# Point mutations in a minibinder against a Streptomyces SUKH-4 family immunity protein

Target, a SUKH-4 family immunity protein from Streptomyces (possibly one domain of it): MFMAPHLKFSKYPDGVPSAVTPEVRRFLEDHGVPQAVLTIFRAVDGPFVPSCAGLGYSVNGVTIGYSREDDEICISSDTGQVLLLASWSPAAPLVVNRDIAAFVDSLAMLNGMLPLYGIDRDLDVSEAAADRLRFELRRLDATSTEDPNGFWSAFLDDVAVGDYPGK

Starting binder, 75 residues: MERFDPFDFDRAIEDLEKLKEEYKDEGTQRFIDLIIRLLEKLKESYKGNPNNPYFDYHIKRRYERFAEKLKERLQ

Here is the predicted structure of the unmutated complex.
């Protein structure tokens, strides 16, 4: 029987810029975000970047972390949505989750299901893991998997083909 | 398997359907079916974003990842 890895949080008690709403600021100060989950999210070490810099986007918000190699995860100050800023979509950020609470809940849920499958290459296991994750992601935030090119949808496709083997 | 061209999804899917017939193992057949479904999703996404070179690059990377997983499965 495998136990899920302990999920550590990065907290930002005095490092959150004024560019976010008071509600988001309070969430980041009180709860923070997971430090890392697989390769799909790695939190910034703080202080937060006050705007989503480095990609040429004009997004009013703050970058809270990174995904995979170079994609940025940010919170929009205008909508409160968590957005993916990917090099392959330079004109239009992609919605990850409706808000920061849904994003953190989704990451915590995912972490609690690790390991998703063993290294034995059983497709039934990896496809079933992706199905369970999709169900939970939709339950937490119905919009999370609506875009087939979005953050969670692409992750689920990678899970289904066995990209995240564990022990 | 021939070099995959992400703008020729119908040919790639047809080739995978033929490849599936060469295997008796139900697990392998189901994996090929999964890859076919993923290519069909990419095809639909492409139809929504034609002539976008950034998206073309994204499609190519997705295909290459799926092709790599297929090779690993077939070894």
């Amino acid at each position: 029987m495998f136990m899920a890895p302990h999920l550590k949080f990065s907290k930002y008690p005095d490092g959150v810029p004024s560019a976010v709403t008071p509600e988001v600021r309070r969430f980041l100060e009180d709860h923070g975000v997971p430090q890392a989950v697989l390769t799909i999210f790695r939190a910034v070490d703080g202080p937060f970047v006050p705007s989503c810099a480095g990609l040429g986007y004009s997004v009013n918000g703050v970058t809270i972390g990174y995904s995979r190699e170079d994609d940025e995860i940010c919170i929009s100050s205008d909508t409160g949505q968590v957005l993916l800023l990917a090099s392959w979509s330079p004109a239009a950020p992609l919605v990850v989750n409706r808000d920061i609470a849904a994003f953190v809940d989704s990451l915590a849920m995912l972490n609690g299901m690790l390991p998703l499958y063993g290294i034995d290459r059983d497709l039934d296991v990896s496809e079933a893991a992706a199905d369970r994750l999709r169900f939970e992601l939709r339950r937490l935030d119905a919009t999370s998997t609506e875009d087939p090119n979005g953050f969670w949808s692409a992750f689920l496709d990678d899970v289904a083909v066995g990209d995240y083997p564990g022990k | 398997m021939e070099r995959f061209d992400p703008f020729d999804f119908d040919r790639a899917i047809e080739d995978l359907e033929k490849l599936k017939e060469e295997y008796k193992d139900e697990g392998t057949q189901r994996f090929i079916d999964l890859i076919i479904r993923l290519l069909e999703k990419l095809k639909e996404s492409y139809k929504g974003n034609p002539n976008n070179p950034y998206f073309d690059y994204h499609i190519k990377r997705r295909y290459e990842r799926f092709a790599e997983k297929l090779k690993e499965r077939l070894q």

The site on the target combines an acidic helical surface (E127, D157, D158), a small nonpolar patch (A154, A160, V161) and loops carrying W88, D124, N149 and D163. The binder meets it with its second and third helices. From helix 2, L34 and L38 rest against the target, while R30, R37 and K41 pair with target carboxylates. From helix 3, Y54, F55 and H58 gather around target W88, F66 lies on target V161, and R62, R65 and K69 form further salt bridges.

All structures and outcomes here come from computational prediction, and none has been tested by experiment. Each mutant is built on and compared with the template, meaning the best design so far. Mutated positions always belong to the binder.

## L34→I

L34→I sharply lowers this binder's predicted affinity. In the template, L34 of helix 2 sits against target A160 and V161. The mutant cannot be placed on the target with confidence, so its contacts are unknown. Isoleucine is as large and as hydrophobic as leucine but branches closer to the backbone, which suggests that this patch is sensitive to side-chain shape. L34 stays.

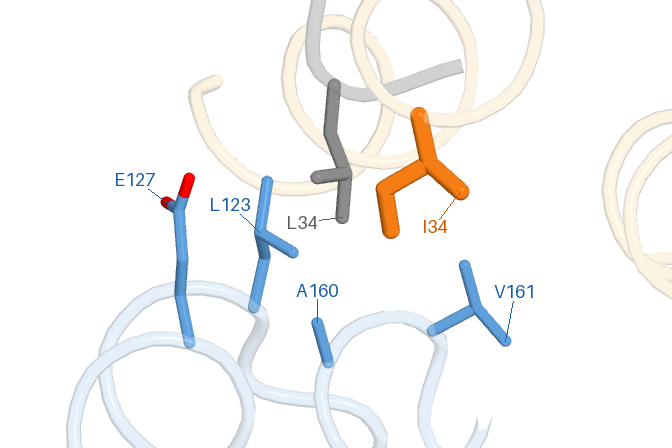
L34→I, laid onto the template's pose near target L123, E127, A160 and V161, with the old side chain in gray, the new one in orange and target residues in blue. Throughout, dashed lines are the polar contacts of just the one model drawn; the description keeps to bonds found in a majority of the models.

## I35→M

The predicted outcome of I35→M for engagement of the target is a loss. I35, also in helix 2, only grazes target V161, yet the methionine mutant has no reliable bound arrangement. So marginal a contact does not explain the result. One possibility is that isoleucine supports the binder's own helix packing better than the longer, more flexible methionine. The template is unchanged.

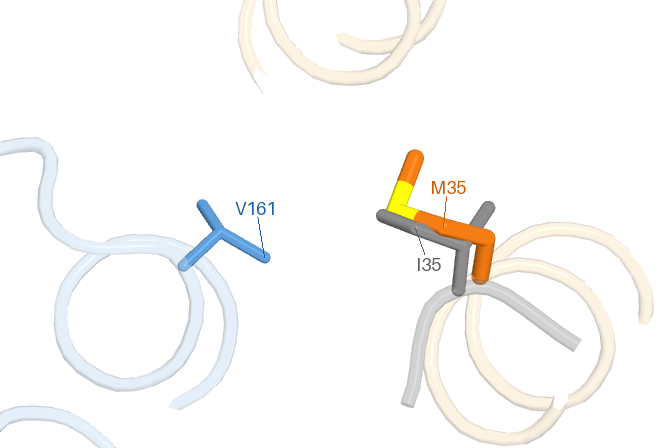
I35→M beside target V161.

## H58→Y

With H58→Y, the modelled interface is likely better than the template's. Position 58, in helix 3, lies against target W88 both before and after the mutation. With the partner unchanged, the gain may come from the quality of the contact, since tyrosine offers a larger and less polar ring to the tryptophan than histidine does. This mutant becomes the template.

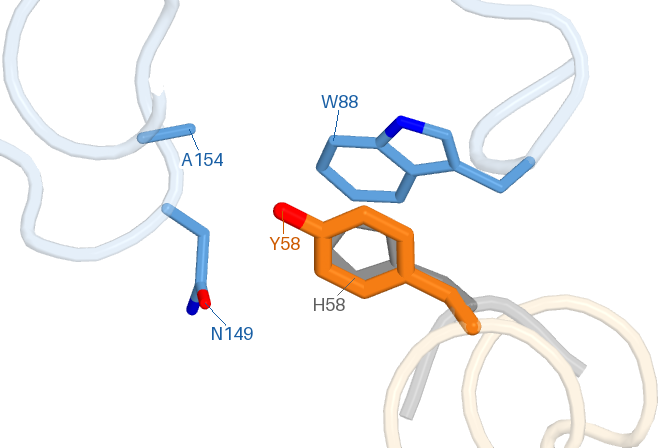
H58→Y with target W88, N149 and A154.

## K69→H

Under K69→H, binding to the target is predicted to be worse. In this template, K69 of helix 3 rests on target V161. Histidine keeps that contact and adds hydrogen bonds to the V161 backbone and to target D163. Elsewhere, binder Y54 picks up target S87, while binder F55 loses target N149.

The added hydrogen bonds do not translate into a better design. Histidine is mostly uncharged at neutral pH, and giving up a positive charge beside an acidic loop may cost more than they return. K69 is retained.

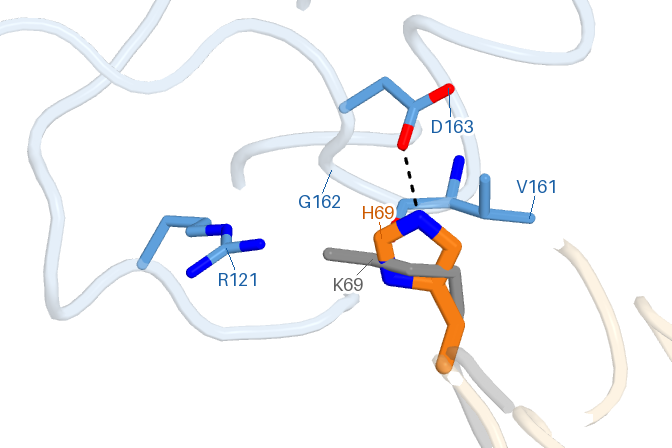
K69→H with target R121, V161, G162 and D163.

## F55→H

F55→H lowers the binder's predicted affinity. The phenylalanine in helix 3 lies against target W88 and N149, whereas histidine holds no consistent contact with the target. The smaller, more polar ring probably covers the tryptophan less well. The template keeps F55.

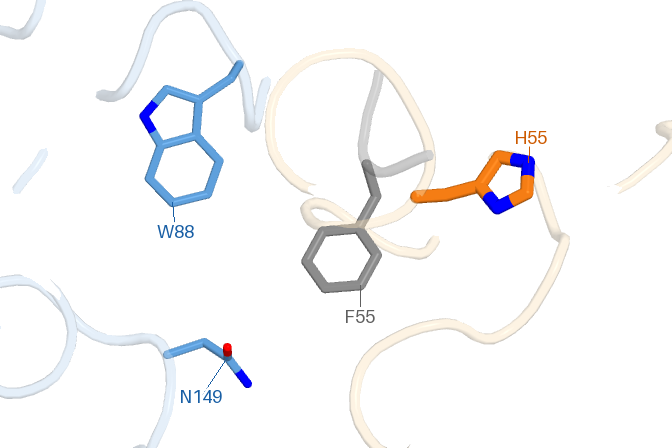
F55→H next to target W88 and N149.

## R62→M

For R62→M, the computed outcome is a large loss of engagement. R62, in helix 3, donates a hydrogen bond to the backbone of target A154 and forms salt bridges with target D157 and D158, although it also sits near the like charge of target R68. With methionine, the model finds no dependable way to seat the binder.

Methionine preserves much of the reach of arginine but has neither its charge nor its hydrogen-bond donors. Those interactions appear to matter far more than any repulsion from R68, and the mutation is dropped.

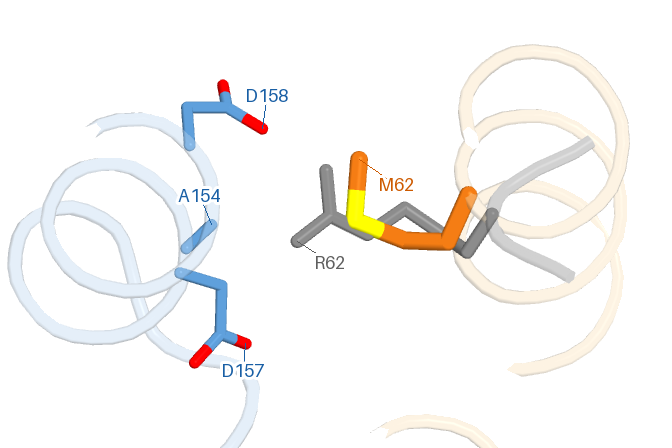
R62→M with target A154, D157 and D158.

## F55→N

The modelled interface of F55→N is likely worse than that of the template. Asparagine still touches target W88, and the two residues form a backbone-to-backbone hydrogen bond, but the contact that phenylalanine makes with target N149 is gone. Both polar replacements at this position fall short, one with a W88 contact and one without. This suggests that the broad hydrophobic face of phenylalanine is what counts, and F55 again stays.

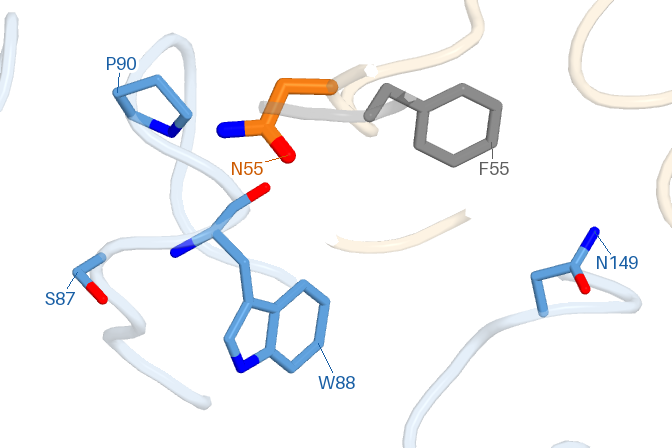
F55→N with target S87, W88, P90 and N149.

## R65→K

Under R65→K, predicted binding is far better. R65 in helix 3 forms a salt bridge with target D163 alone. Lysine pairs with both D158 and D163 and also lies against both, despite coming close to the positive charge of target R68.

The binder's net charge is the same, so geometry is the likely explanation: the compact amino group of lysine may fit between the two aspartates better than the broad guanidinium group of arginine. The template now carries H58→Y + R65→K.

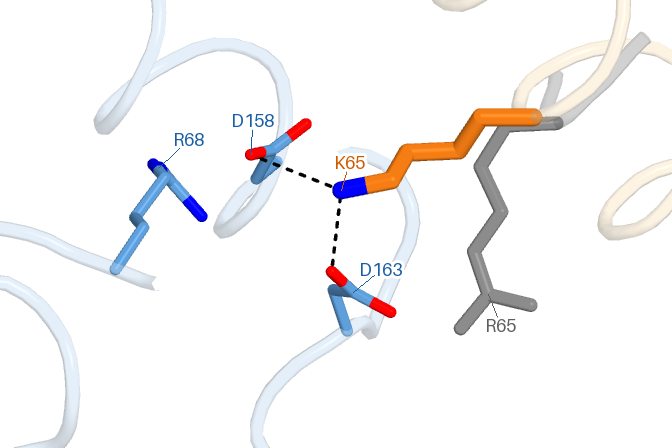
R65→K among target R68, D158 and D163.

## K69→H on the K65 template

In this background, K69→H lowers predicted affinity. Here K69 rests on target V161 and D163 and forms a salt bridge with D163. Histidine touches both residues but replaces the salt bridge with a hydrogen bond, and binder F31 loses its contact with target V161. The same substitution has now lost in two backgrounds, consistent with a preference for a full positive charge near D163. Lysine remains.

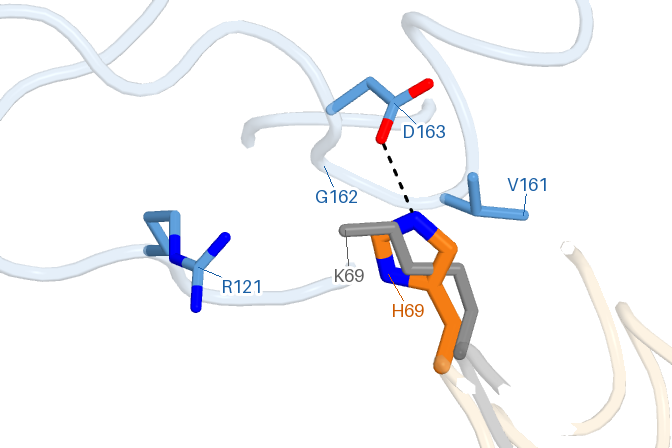
K69→H on the K65 template, with target R121, V161, G162 and D163.

## Y58→N

The outcome of Y58→N is a steep drop in predicted engagement. In the current template, Y58 spans target W88 and N149, while asparagine reaches only W88. The neighbours rearrange as well. Binder R62 trades its hydrogen bond to the target A154 backbone for simple contact, and swaps its salt bridge from target D158 to D157. Binder F66 gains a contact with target D157.

The tyrosine ring may therefore both cover W88 and help hold R62 in place, which a small amide would struggle to do. Y58 is kept.

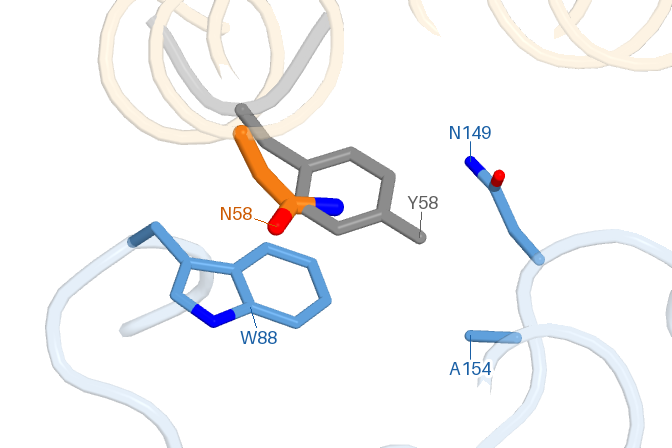
Y58→N with target W88, N149 and A154.

## Y58→I

With Y58→I, the modelled interface is likely much worse than the template's. Isoleucine keeps the contact with target N149 but loses W88, and the binder shifts on the target. Binder Y54 leaves target W88 and P90 for A91 and L94, binder F55 also comes off W88, and binder R30 gains a contact with target L123.

Hydrophobicity alone does not seem sufficient here. With histidine, asparagine and isoleucine all ranking below tyrosine, a large, flat ring looks like the best fit. The template does not change.

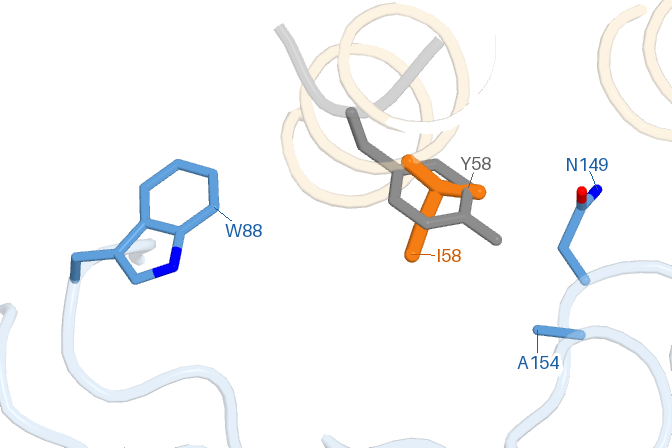
Y58→I with target W88, N149 and A154.

## K41→R

Under K41→R, binding is expected to be worse. K41 in helix 2 forms a salt bridge with target D157 and lies against target P148. Arginine preserves the salt bridge but not the proline contact. That difference may contribute, or the bulkier head group may simply fit less well beside D157. K41 stays.

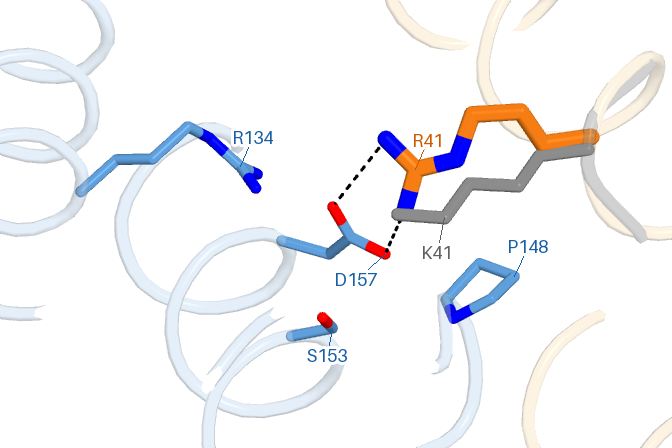
K41→R with target R134, P148, S153 and D157.

## F66→L

F66→L greatly lowers the binder's computed affinity. F66 in helix 3 covers target V161, whereas leucine makes no lasting contact with the target. Binder F31 also loses V161, and a new salt bridge between binder R30 and target E127 does not compensate. Leucine is probably too short to reach the valine, loosening the hydrophobic cluster around it. The template retains F66.

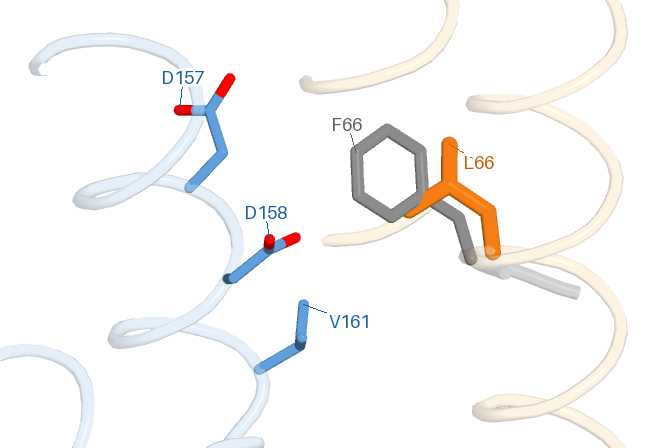
F66→L with target D157, D158 and V161.

## R73→V

For engagement of the target, R73→V is a predicted loss. R73, near the end of helix 3, only brushes target L123. Valine makes a fuller contact with that leucine, and binder K41 gains a hydrogen bond to the backbone of target P148, so the contacts do not account for the result. Removing a positive charge near an acidic surface, or placing a β-branched residue in a helix, could be responsible. The mutation is not carried forward.

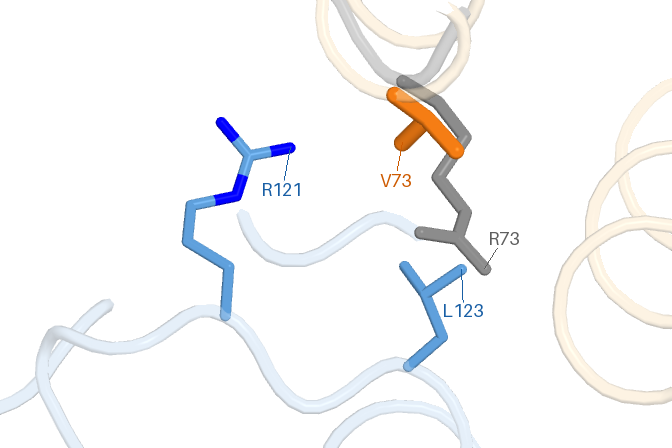
R73→V with target R121 and L123.

## Y54→A

The modelled interface of Y54→A is likely better than that of the template. Y54 in helix 3 lies against target W88 and P90. Alanine keeps only W88, and binder K41 loses its contact with target P148. The gain is not evident from these contacts, though the small, helix-favoring alanine may relieve crowding against the W88 loop. Since the P148 contact disappears here in a design that improves, its loss is an uncertain explanation for K41→R. This mutant becomes the template.

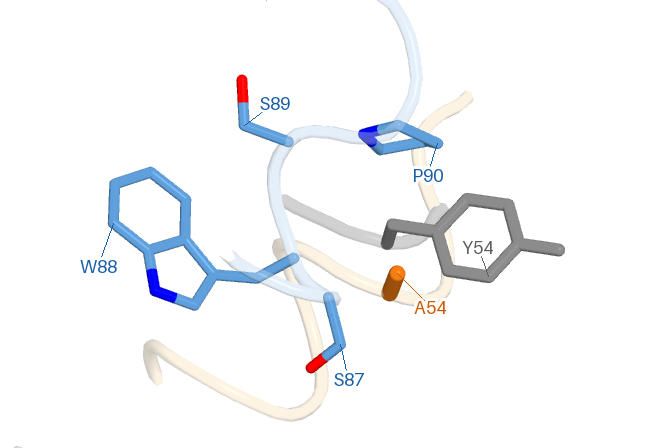
Y54→A beside target S87, W88, S89 and P90.

## The resulting design

The best design carries Y54→A + H58→Y + R65→K. It is predicted to bind far better than the starting binder, and its interface is modelled with confidence.

Final sequence: MERFDPFDFDRAIEDLEKLKEEYKDEGTQRFIDLIIRLLEKLKESYKGNPNNPAFDYYIKRRYEKFAEKLKERLQ

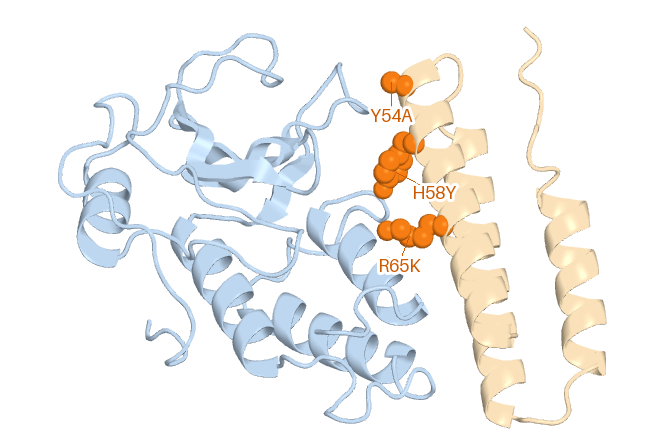
The whole final complex, with the target in pale blue, the binder in pale orange and the side chains that differ from the start as orange spheres.

## What this target wants from a binder

The predictions favor two hydrophobic contact areas. Around target W88, they prefer large aromatic rings at binder positions 55 (phenylalanine) and 58 (tyrosine), with alanine doing better than tyrosine at 54. At target A160 and V161, they prefer leucine at binder position 34 and phenylalanine at 66, with binder F31 also resting on V161.

They also favor positive side chains matched to the target's carboxylates. Binder R62 holds target D158 and the A154 backbone, K65 spans D158 and D163, K69 pairs with D163, and K41 pairs with D157. Lysine does better than arginine at both 41 and 65. In the final model, binder R73 reaches target D124. Binder R37 with target E127, L38 with D157 and S45 with N149 complete the interface, although those three positions are untested.

The predictions argue against removing the charge at binder positions 62, 69 or 73, against smaller side chains at 55, 58 or 66, and against assuming that similar hydrophobic residues are interchangeable at 34 and 35. An extra hydrogen bond or contact is not in itself a sign of a better design on this surface, where side-chain shape and the placement of charge appear to matter more.